# Variants of a minibinder against a PemK/MazF family toxin

The target is a type II toxin-antitoxin system PemK/MazF family toxin from Gemmatimonadota.

Target sequence: MPSTMPYRQGDIVLVSFPFTDLSSSKRRPALVLSPDSFNAAGEDLVLAAVTSQITDDPNAVPLWQGHFAEGGLPKPSMVKPTKLFTMHSSLIAKRIGALRIEKMEEILRSLRRFFS

Starting binder sequence: DEDEDEDEDNVVFSRETLSFYFLRLIRPVLASGPVEGAAARARARLERMAASSRRRERRLGAQMVANFGGALPAYVRLFARPAQ

Folding the sequences together gives this model.
């Protein structure tokens, strides 16, 4: 009876992310962007990078503890919604939190402004 | 962006670079056409880039296919505005 509980849009996860040369297996935080219907139907996820490197990139969106509905990150962080990647869910090490809906909507608006 | 990086023929592009070019490639698909069929049109544009006669463009396109091609419907849904 394997779990059928897919990741949800707004989850914050740690990914085991092999680099091209396989010199590192560091875990990095990422935000699940893909819609719940996509997540439920498939095993791939669309993710955005999360970093504790604070920048003035106009596309980066700040994350603080108050933005989490569940869990959190140990440091103030940024989501880079334009730093996207597709990853098989088997590379997710664990879910460490989930954003409040209001913050997730802000991130999606930021991403969509890129296309306006 | 200029042609300052033409001499790196075998480089693996960073995810930030791949994402930047992917978003610029998919933008006209989403801005000017219906959401229906947008994933197929985005795929066609990616595949044309991956078949480019210019080596850097071809290599970039191939890496974009590898990184984004399997989830184009999700990317389209993320970026498309809701129907009016």

All structures and effects on binding are computed predictions, plausible but not measured.

## Leu78Phe

Variant Leu78Phe is predicted to behave as a severely compromised binder relative to the starting design. Leu78, in binder helix 4, rests against target Leu33 and Val46, and its backbone hydrogen-bonds to target Arg112. With phenylalanine the binder cannot be placed reliably, which suggests that the ring is too bulky for this hydrophobic site.

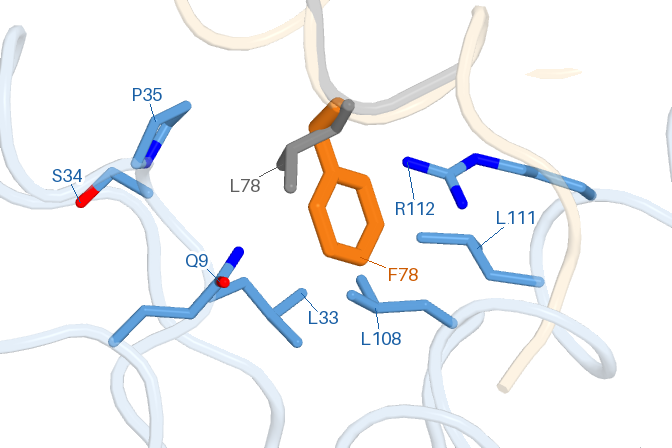
Leu78Phe overlaid on the earlier design's pose, with the old side chain in gray, the new one in orange, and target residues including Leu33, Leu108 and Arg112 in blue. Each close-up shows one of several predicted models, with close polar atoms joined by dashes; the description keeps to bonds found in a majority of the models.

## Leu78Ile

The Leu78Ile variant's predicted engagement with the target intensifies greatly, and it becomes the running best. Isoleucine keeps the leucine's contacts and also reaches target Ser34. In binder helix 1, Arg15 and Ser19 gain hydrogen bonds to the backbone of target Leu84 and Thr82, respectively. The benefit may therefore lie in how the whole binder settles onto the target.

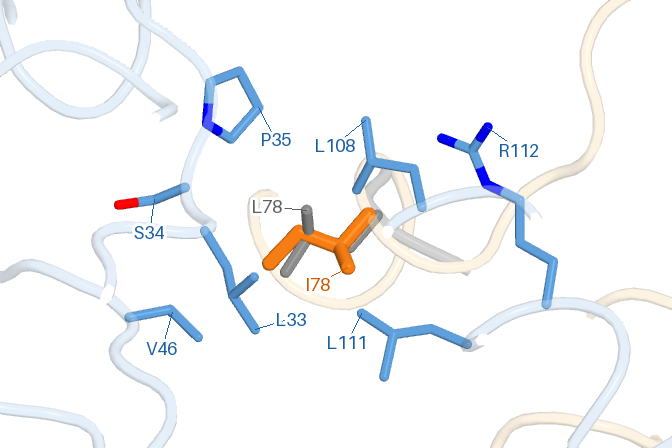
Leu78Ile with target Leu33, Ser34, Val46 and Arg112.

## Ile78Glu

After Ile78Glu, the binder is expected to hold the target far more loosely than the running best does. No dependable bound arrangement emerges. A likely cause is the cost of burying a carboxylate where isoleucine meets the nonpolar target residues Leu33 and Val46.

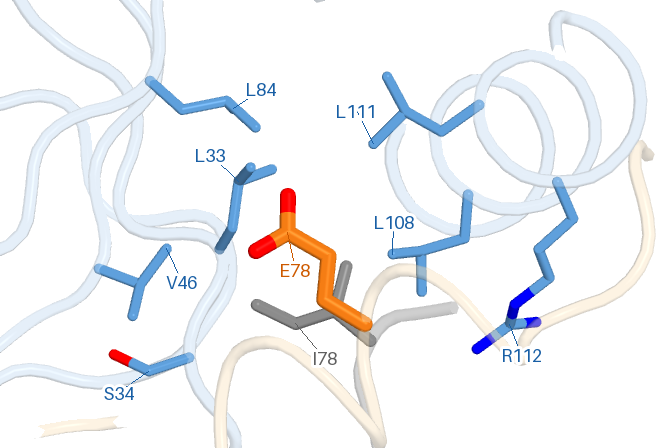
Ile78Glu overlaid on the earlier design's pose, with target Leu33, Val46 and Arg112.

## Glu16Tyr

The computed binding call for Glu16Tyr is a large loss. Glu16, in binder helix 1, forms salt bridges with target Lys80 and Lys83. Tyrosine instead lies against target Ala49, Lys83 and Phe85, and the binder shifts. Binder Arg27 gains a hydrogen bond to the backbone of target Ser116, but the helix 1 hydrogen bonds that came with Leu78Ile disappear, as does contact between binder Arg15 and target Lys83. Aromatic packing appears to be a poor substitute for charge pairing here.

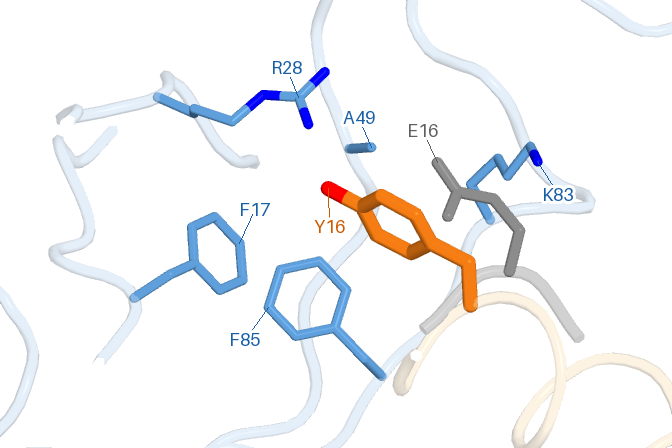
Glu16Tyr with the old binder overlaid on the new pose, near target Ala49, Lys83 and Phe85.

## Arg15Gln

The binder bearing Arg15Gln is predicted to outperform the running best, and the mutation is carried forward with Leu78Ile. Like arginine, glutamine touches target Lys83 and Phe85 and hydrogen-bonds to the backbone of target Leu84. Elsewhere, binder Arg81 loses a hydrogen bond to target Ser116. The contacts do not explain the gain, although removing a positive charge beside target Lys83 may help.

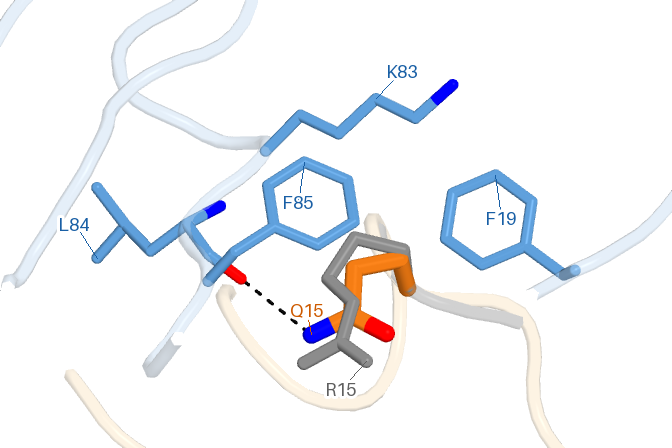
Arg15Gln with target Lys83, Leu84 and Phe85.

## Leu23Phe

As modelled, the Leu23Phe variant binds less tightly than the running best. Leu23, in binder helix 1, sits against target Leu84 and Phe115. Phenylalanine retains these neighbours and adds target Phe114, but binder Ser19 loses its packing against target Leu84. The larger ring may disturb the fit of the adjacent helical turn.

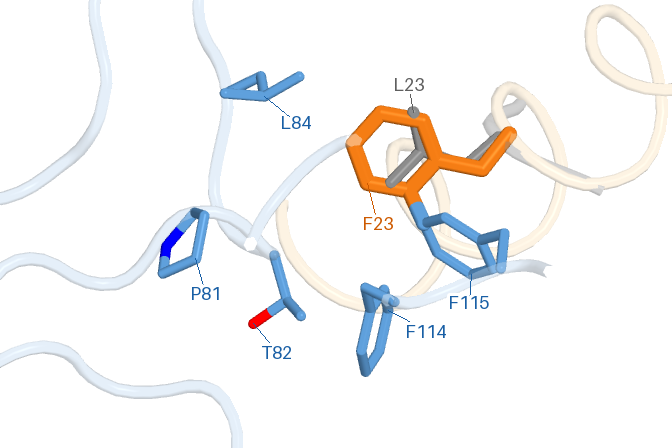
Leu23Phe with target Leu84, Phe114 and Phe115.

## Ser19Thr

Variant Ser19Thr behaves as an improved binder in the prediction and becomes the running best. At this helix 1 position, threonine preserves serine's hydrogen bond to the backbone of target Leu84 and its packing there, while adding packing against target Thr82. Binder Tyr75 also gains a hydrogen bond to the backbone of target Phe85. The extra methyl group probably fills space without sacrificing the hydroxyl's role.

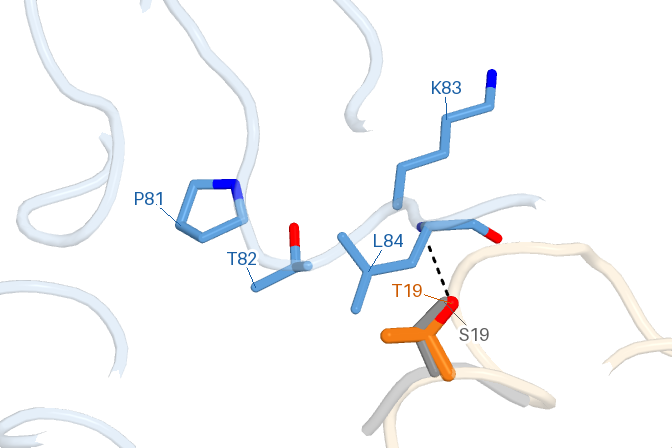
Ser19Thr with target Thr82, Lys83 and Leu84.

## Ala71Gly

The Ala71Gly variant's engagement with the target is expected to remain steady, and the mutation is not retained. Ala71, in a binder loop, contacts target Phe38 and Thr86, whereas glycine only grazes these residues and target Val46. New contacts may compensate: binder Pro73 meets target Phe38, and binder Ala74 meets target Ser34 and Val46, although binder Ile78 loses touch with target Ser34.

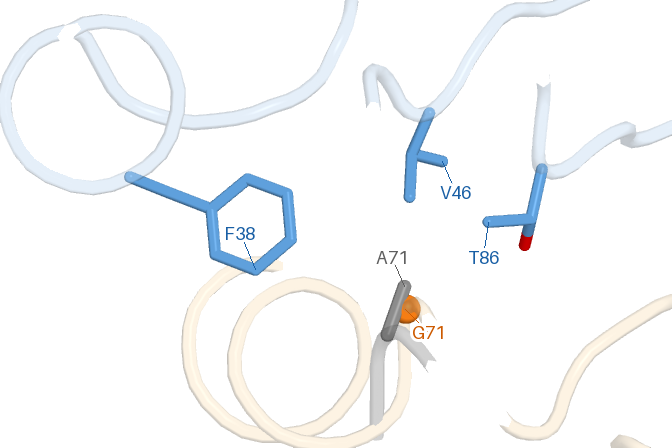
Ala71Gly with target Phe38, Val46 and Thr86.

## Ala74Leu

After Ala74Leu, the binder's predicted hold on the target is much looser than that of the running best. Ala74, in binder helix 4, touches target Phe38, and leucine extends to target Ser34 and Val46 as well. However, binder Ala71 parts from target Phe38, and binder Tyr75 loses its hydrogen bond to target Phe85. The added bulk seems to displace its neighbours.

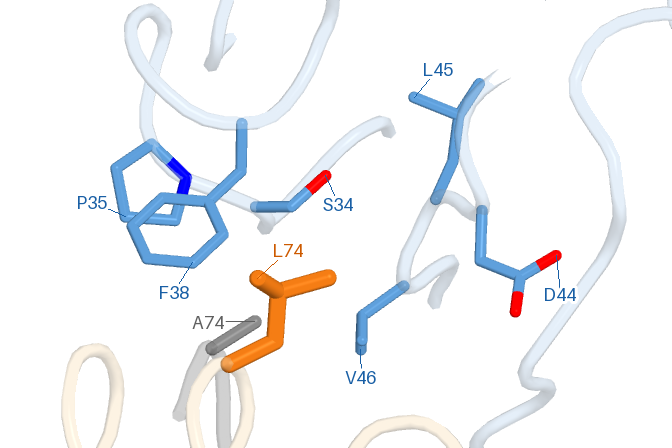
Ala74Leu with target Ser34, Phe38 and Val46.

## Ala71Trp

The predicted binding call for Ala71Trp is a heavy loss. Alanine fits against target Phe38 and Thr86, but the tryptophan variant has no well-defined position on the target. There is probably too little room beside the binder loop for an indole ring.

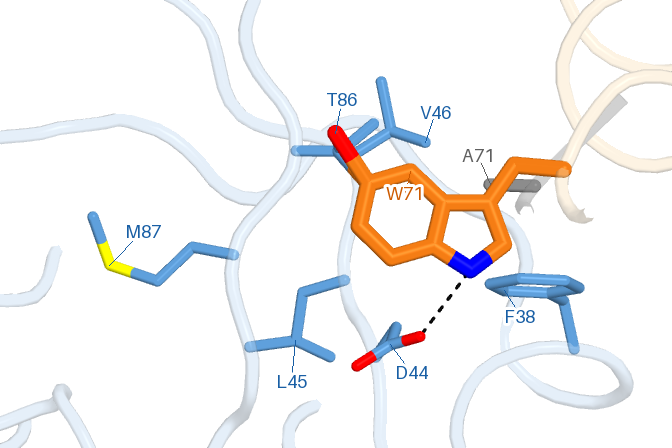
Ala71Trp with target Phe38, Asp44, Val46 and Thr86.

## Gln15His

The binder bearing Gln15His is computed to underperform the running best. Histidine keeps the hydrogen bond to the backbone of target Leu84 and the contact with target Phe85, but no longer meets target Lys83. Binder Thr19 also loses its hydrogen bond and its packing against target Thr82 and Leu84. The rigid ring may suit this site less well than a flexible side chain, unsettling the next turn of helix 1.

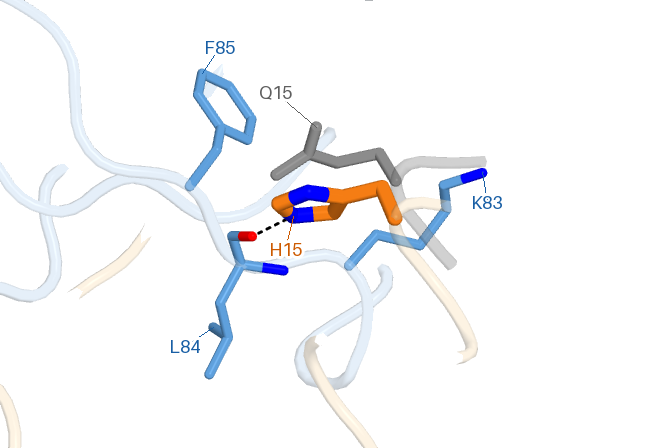
Gln15His with target Lys83, Leu84 and Phe85.

## Ile78Leu

The Ile78Leu variant is predicted to bind about as tightly as the running best, which keeps isoleucine. Restoring leucine preserves contact with target Leu33 and the backbone hydrogen bond to target Arg112, but gives up target Ser34 and Val46. Local contacts therefore do not explain the large earlier advantage of isoleucine. The choice may matter less now that the binder carries Gln15 and Thr19.

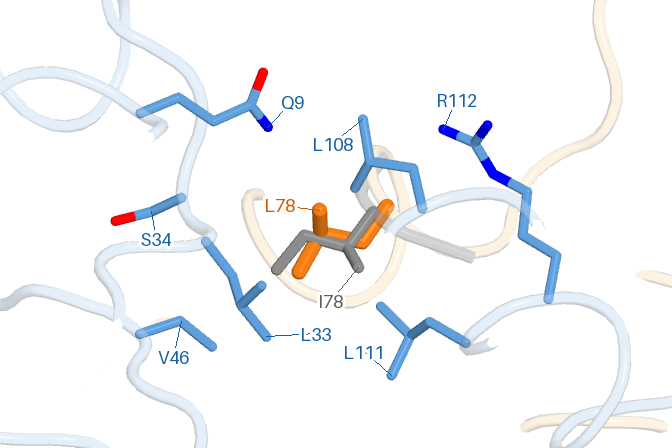
Ile78Leu with target Leu33, Ser34, Val46 and Arg112.

## Tyr75Leu

Variant Tyr75Leu is modelled as a compromised binder relative to the running best. Tyr75, in binder helix 4, lies against target Val46 and Leu84 and hydrogen-bonds to the backbone of target Phe85 and Thr86, as well as to that threonine's side chain. Leucine retains only the Val46 contact. Target Leu84 also gains packing from binder Gln15 while losing it from binder Leu23. The shorter, nonpolar side chain presumably leaves the target strand's polar groups without a partner.

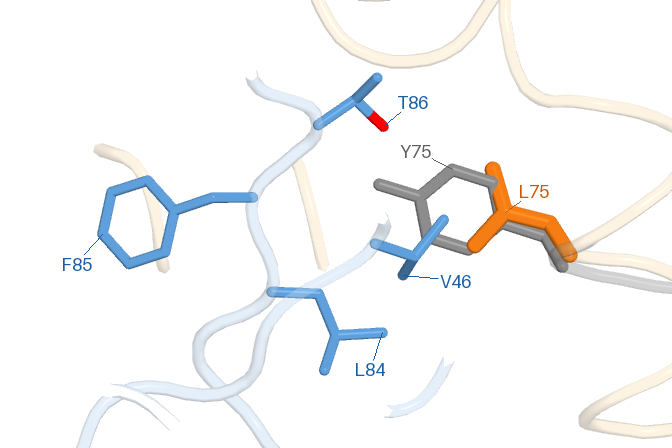
Tyr75Leu with target Val46, Leu84, Phe85 and Thr86.

## Arg81Asp

The Arg81Asp variant's computed engagement with the target stays about level, and the running best is unchanged. Neither arginine nor aspartate makes a persistent target contact from this binder loop, which probably explains why reversing the charge matters so little.

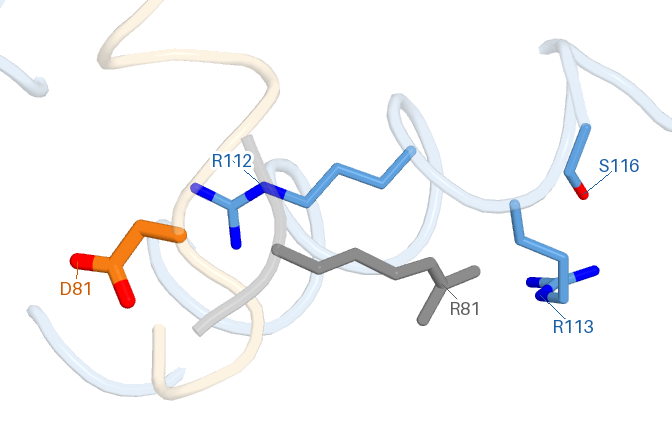
Arg81Asp with target Arg112, Arg113 and Ser116.

## Ala71Tyr

After Ala71Tyr, the binder is predicted to grip the target far more loosely than the running best does. The fit of alanine against target Phe38 and Thr86 gives way to an uncertain placement of the binder. Together with the glycine and tryptophan variants, this points to a size limit at binder position 71.

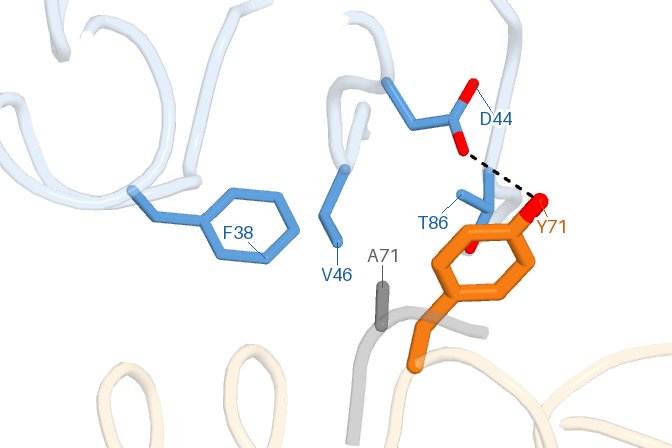
Ala71Tyr with target Phe38, Asp44, Val46 and Thr86.

## Thr19Val

The modelled binding call for Thr19Val is a loss. Valine resembles threonine in shape and still touches target Thr82 and Leu84, but the hydrogen bond to the target backbone is gone. Binder Gln15 also loses its packing against target Lys83 and Phe85, and binder Leu23 parts from target Leu84. The hydroxyl shared by serine and threonine appears to help hold helix 1 in place.

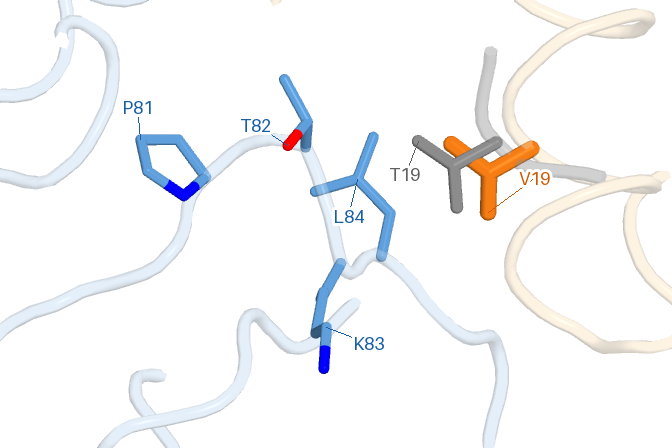
Thr19Val with target Thr82, Lys83 and Leu84.

## Tyr75Phe

The binder bearing Tyr75Phe is expected to underperform the running best. Without the hydroxyl, the ring still meets target Val46 but makes no hydrogen bonds to target Phe85 or Thr86. Neither it nor binder Leu23 stays in contact with target Leu84. As with Tyr75Leu, hydrophobic bulk alone seems insufficient.

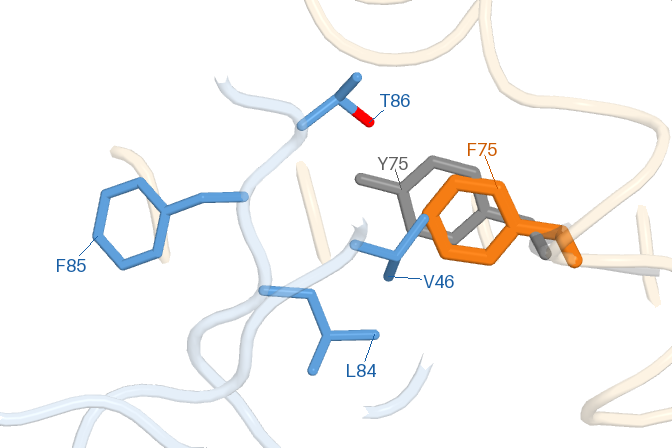
Tyr75Phe with target Val46, Leu84, Phe85 and Thr86.

## Tyr75Asn

The Tyr75Asn variant is predicted to bind far less tightly than the running best, and it yields no reliable complex. Asparagine can form hydrogen bonds, but it is probably too short to reach target Phe85 and Thr86 as tyrosine does. It also lacks the nonpolar surface that leucine and phenylalanine still offer target Val46, which may account for the larger loss.

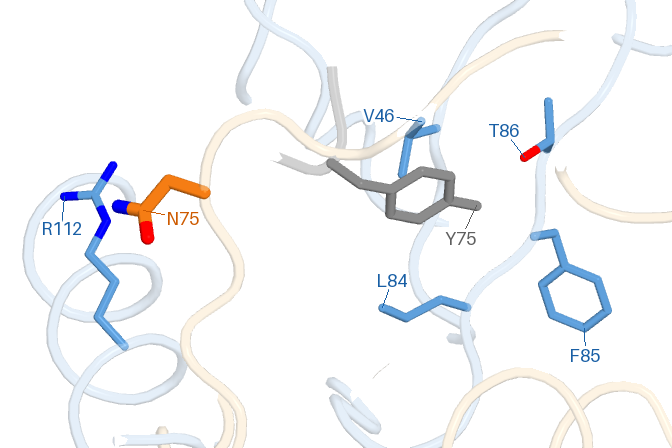
Tyr75Asn overlaid on the earlier design's pose, with target Val46, Leu84, Phe85 and Thr86.

## Leu78Ile, Arg15Gln and Ser19Thr combined

The best design overall carries Leu78Ile, Arg15Gln and Ser19Thr. It is predicted to bind far better than the starting design, and its interface is modelled with confidence.

Final binder sequence: DEDEDEDEDNVVFSQETLTFYFLRLIRPVLASGPVEGAAARARARLERMAASSRRRERRLGAQMVANFGGALPAYVRIFARPAQ

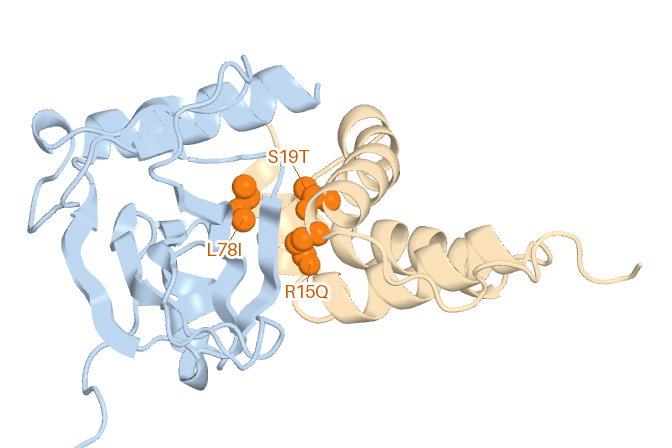
The final complex, with the target in pale blue, the binder in pale orange, and the side chains introduced by Arg15Gln, Ser19Thr and Leu78Ile as orange spheres.

## What this target wants from a binder

The predictions favor a binder that hydrogen-bonds to the target strand from Lys83 to Thr86 and covers the hydrophobic surface beside it. In binder helix 1, they favor a flexible, neutral glutamine at position 15, glutamate at 16 to pair with target Lys80 and Lys83, threonine at 19 for both its hydroxyl and its packing, and leucine at 23 against target Leu84 and Phe115.

In binder helix 4, the preferred residue at position 75 is tyrosine, which combines a packing ring with a hydroxyl that reaches the target strand. Position 78 suits a branched aliphatic side chain near target Leu33, with isoleucine and leucine about equal in the final design. Binder position 74 and loop position 71 do best when small, next to target Phe38. Binder Arg27, Asn67, Phe68, Arg77, Phe79 and Ala80 also contact the target, but their preferences are untested, while binder position 81 tolerates either charge.

The predictions disfavor bulk at binder positions 71 and 74, phenylalanine at 23 or 78, histidine at 15, tyrosine in place of the acid at 16, a negative charge at 78, and removal of the hydroxyl at 19 or 75. At positions 16, 23 and 74, a larger side chain reaches new target residues yet lowers predicted binding, so the favored side chain is generally one that fits while leaving its neighbours' contacts intact.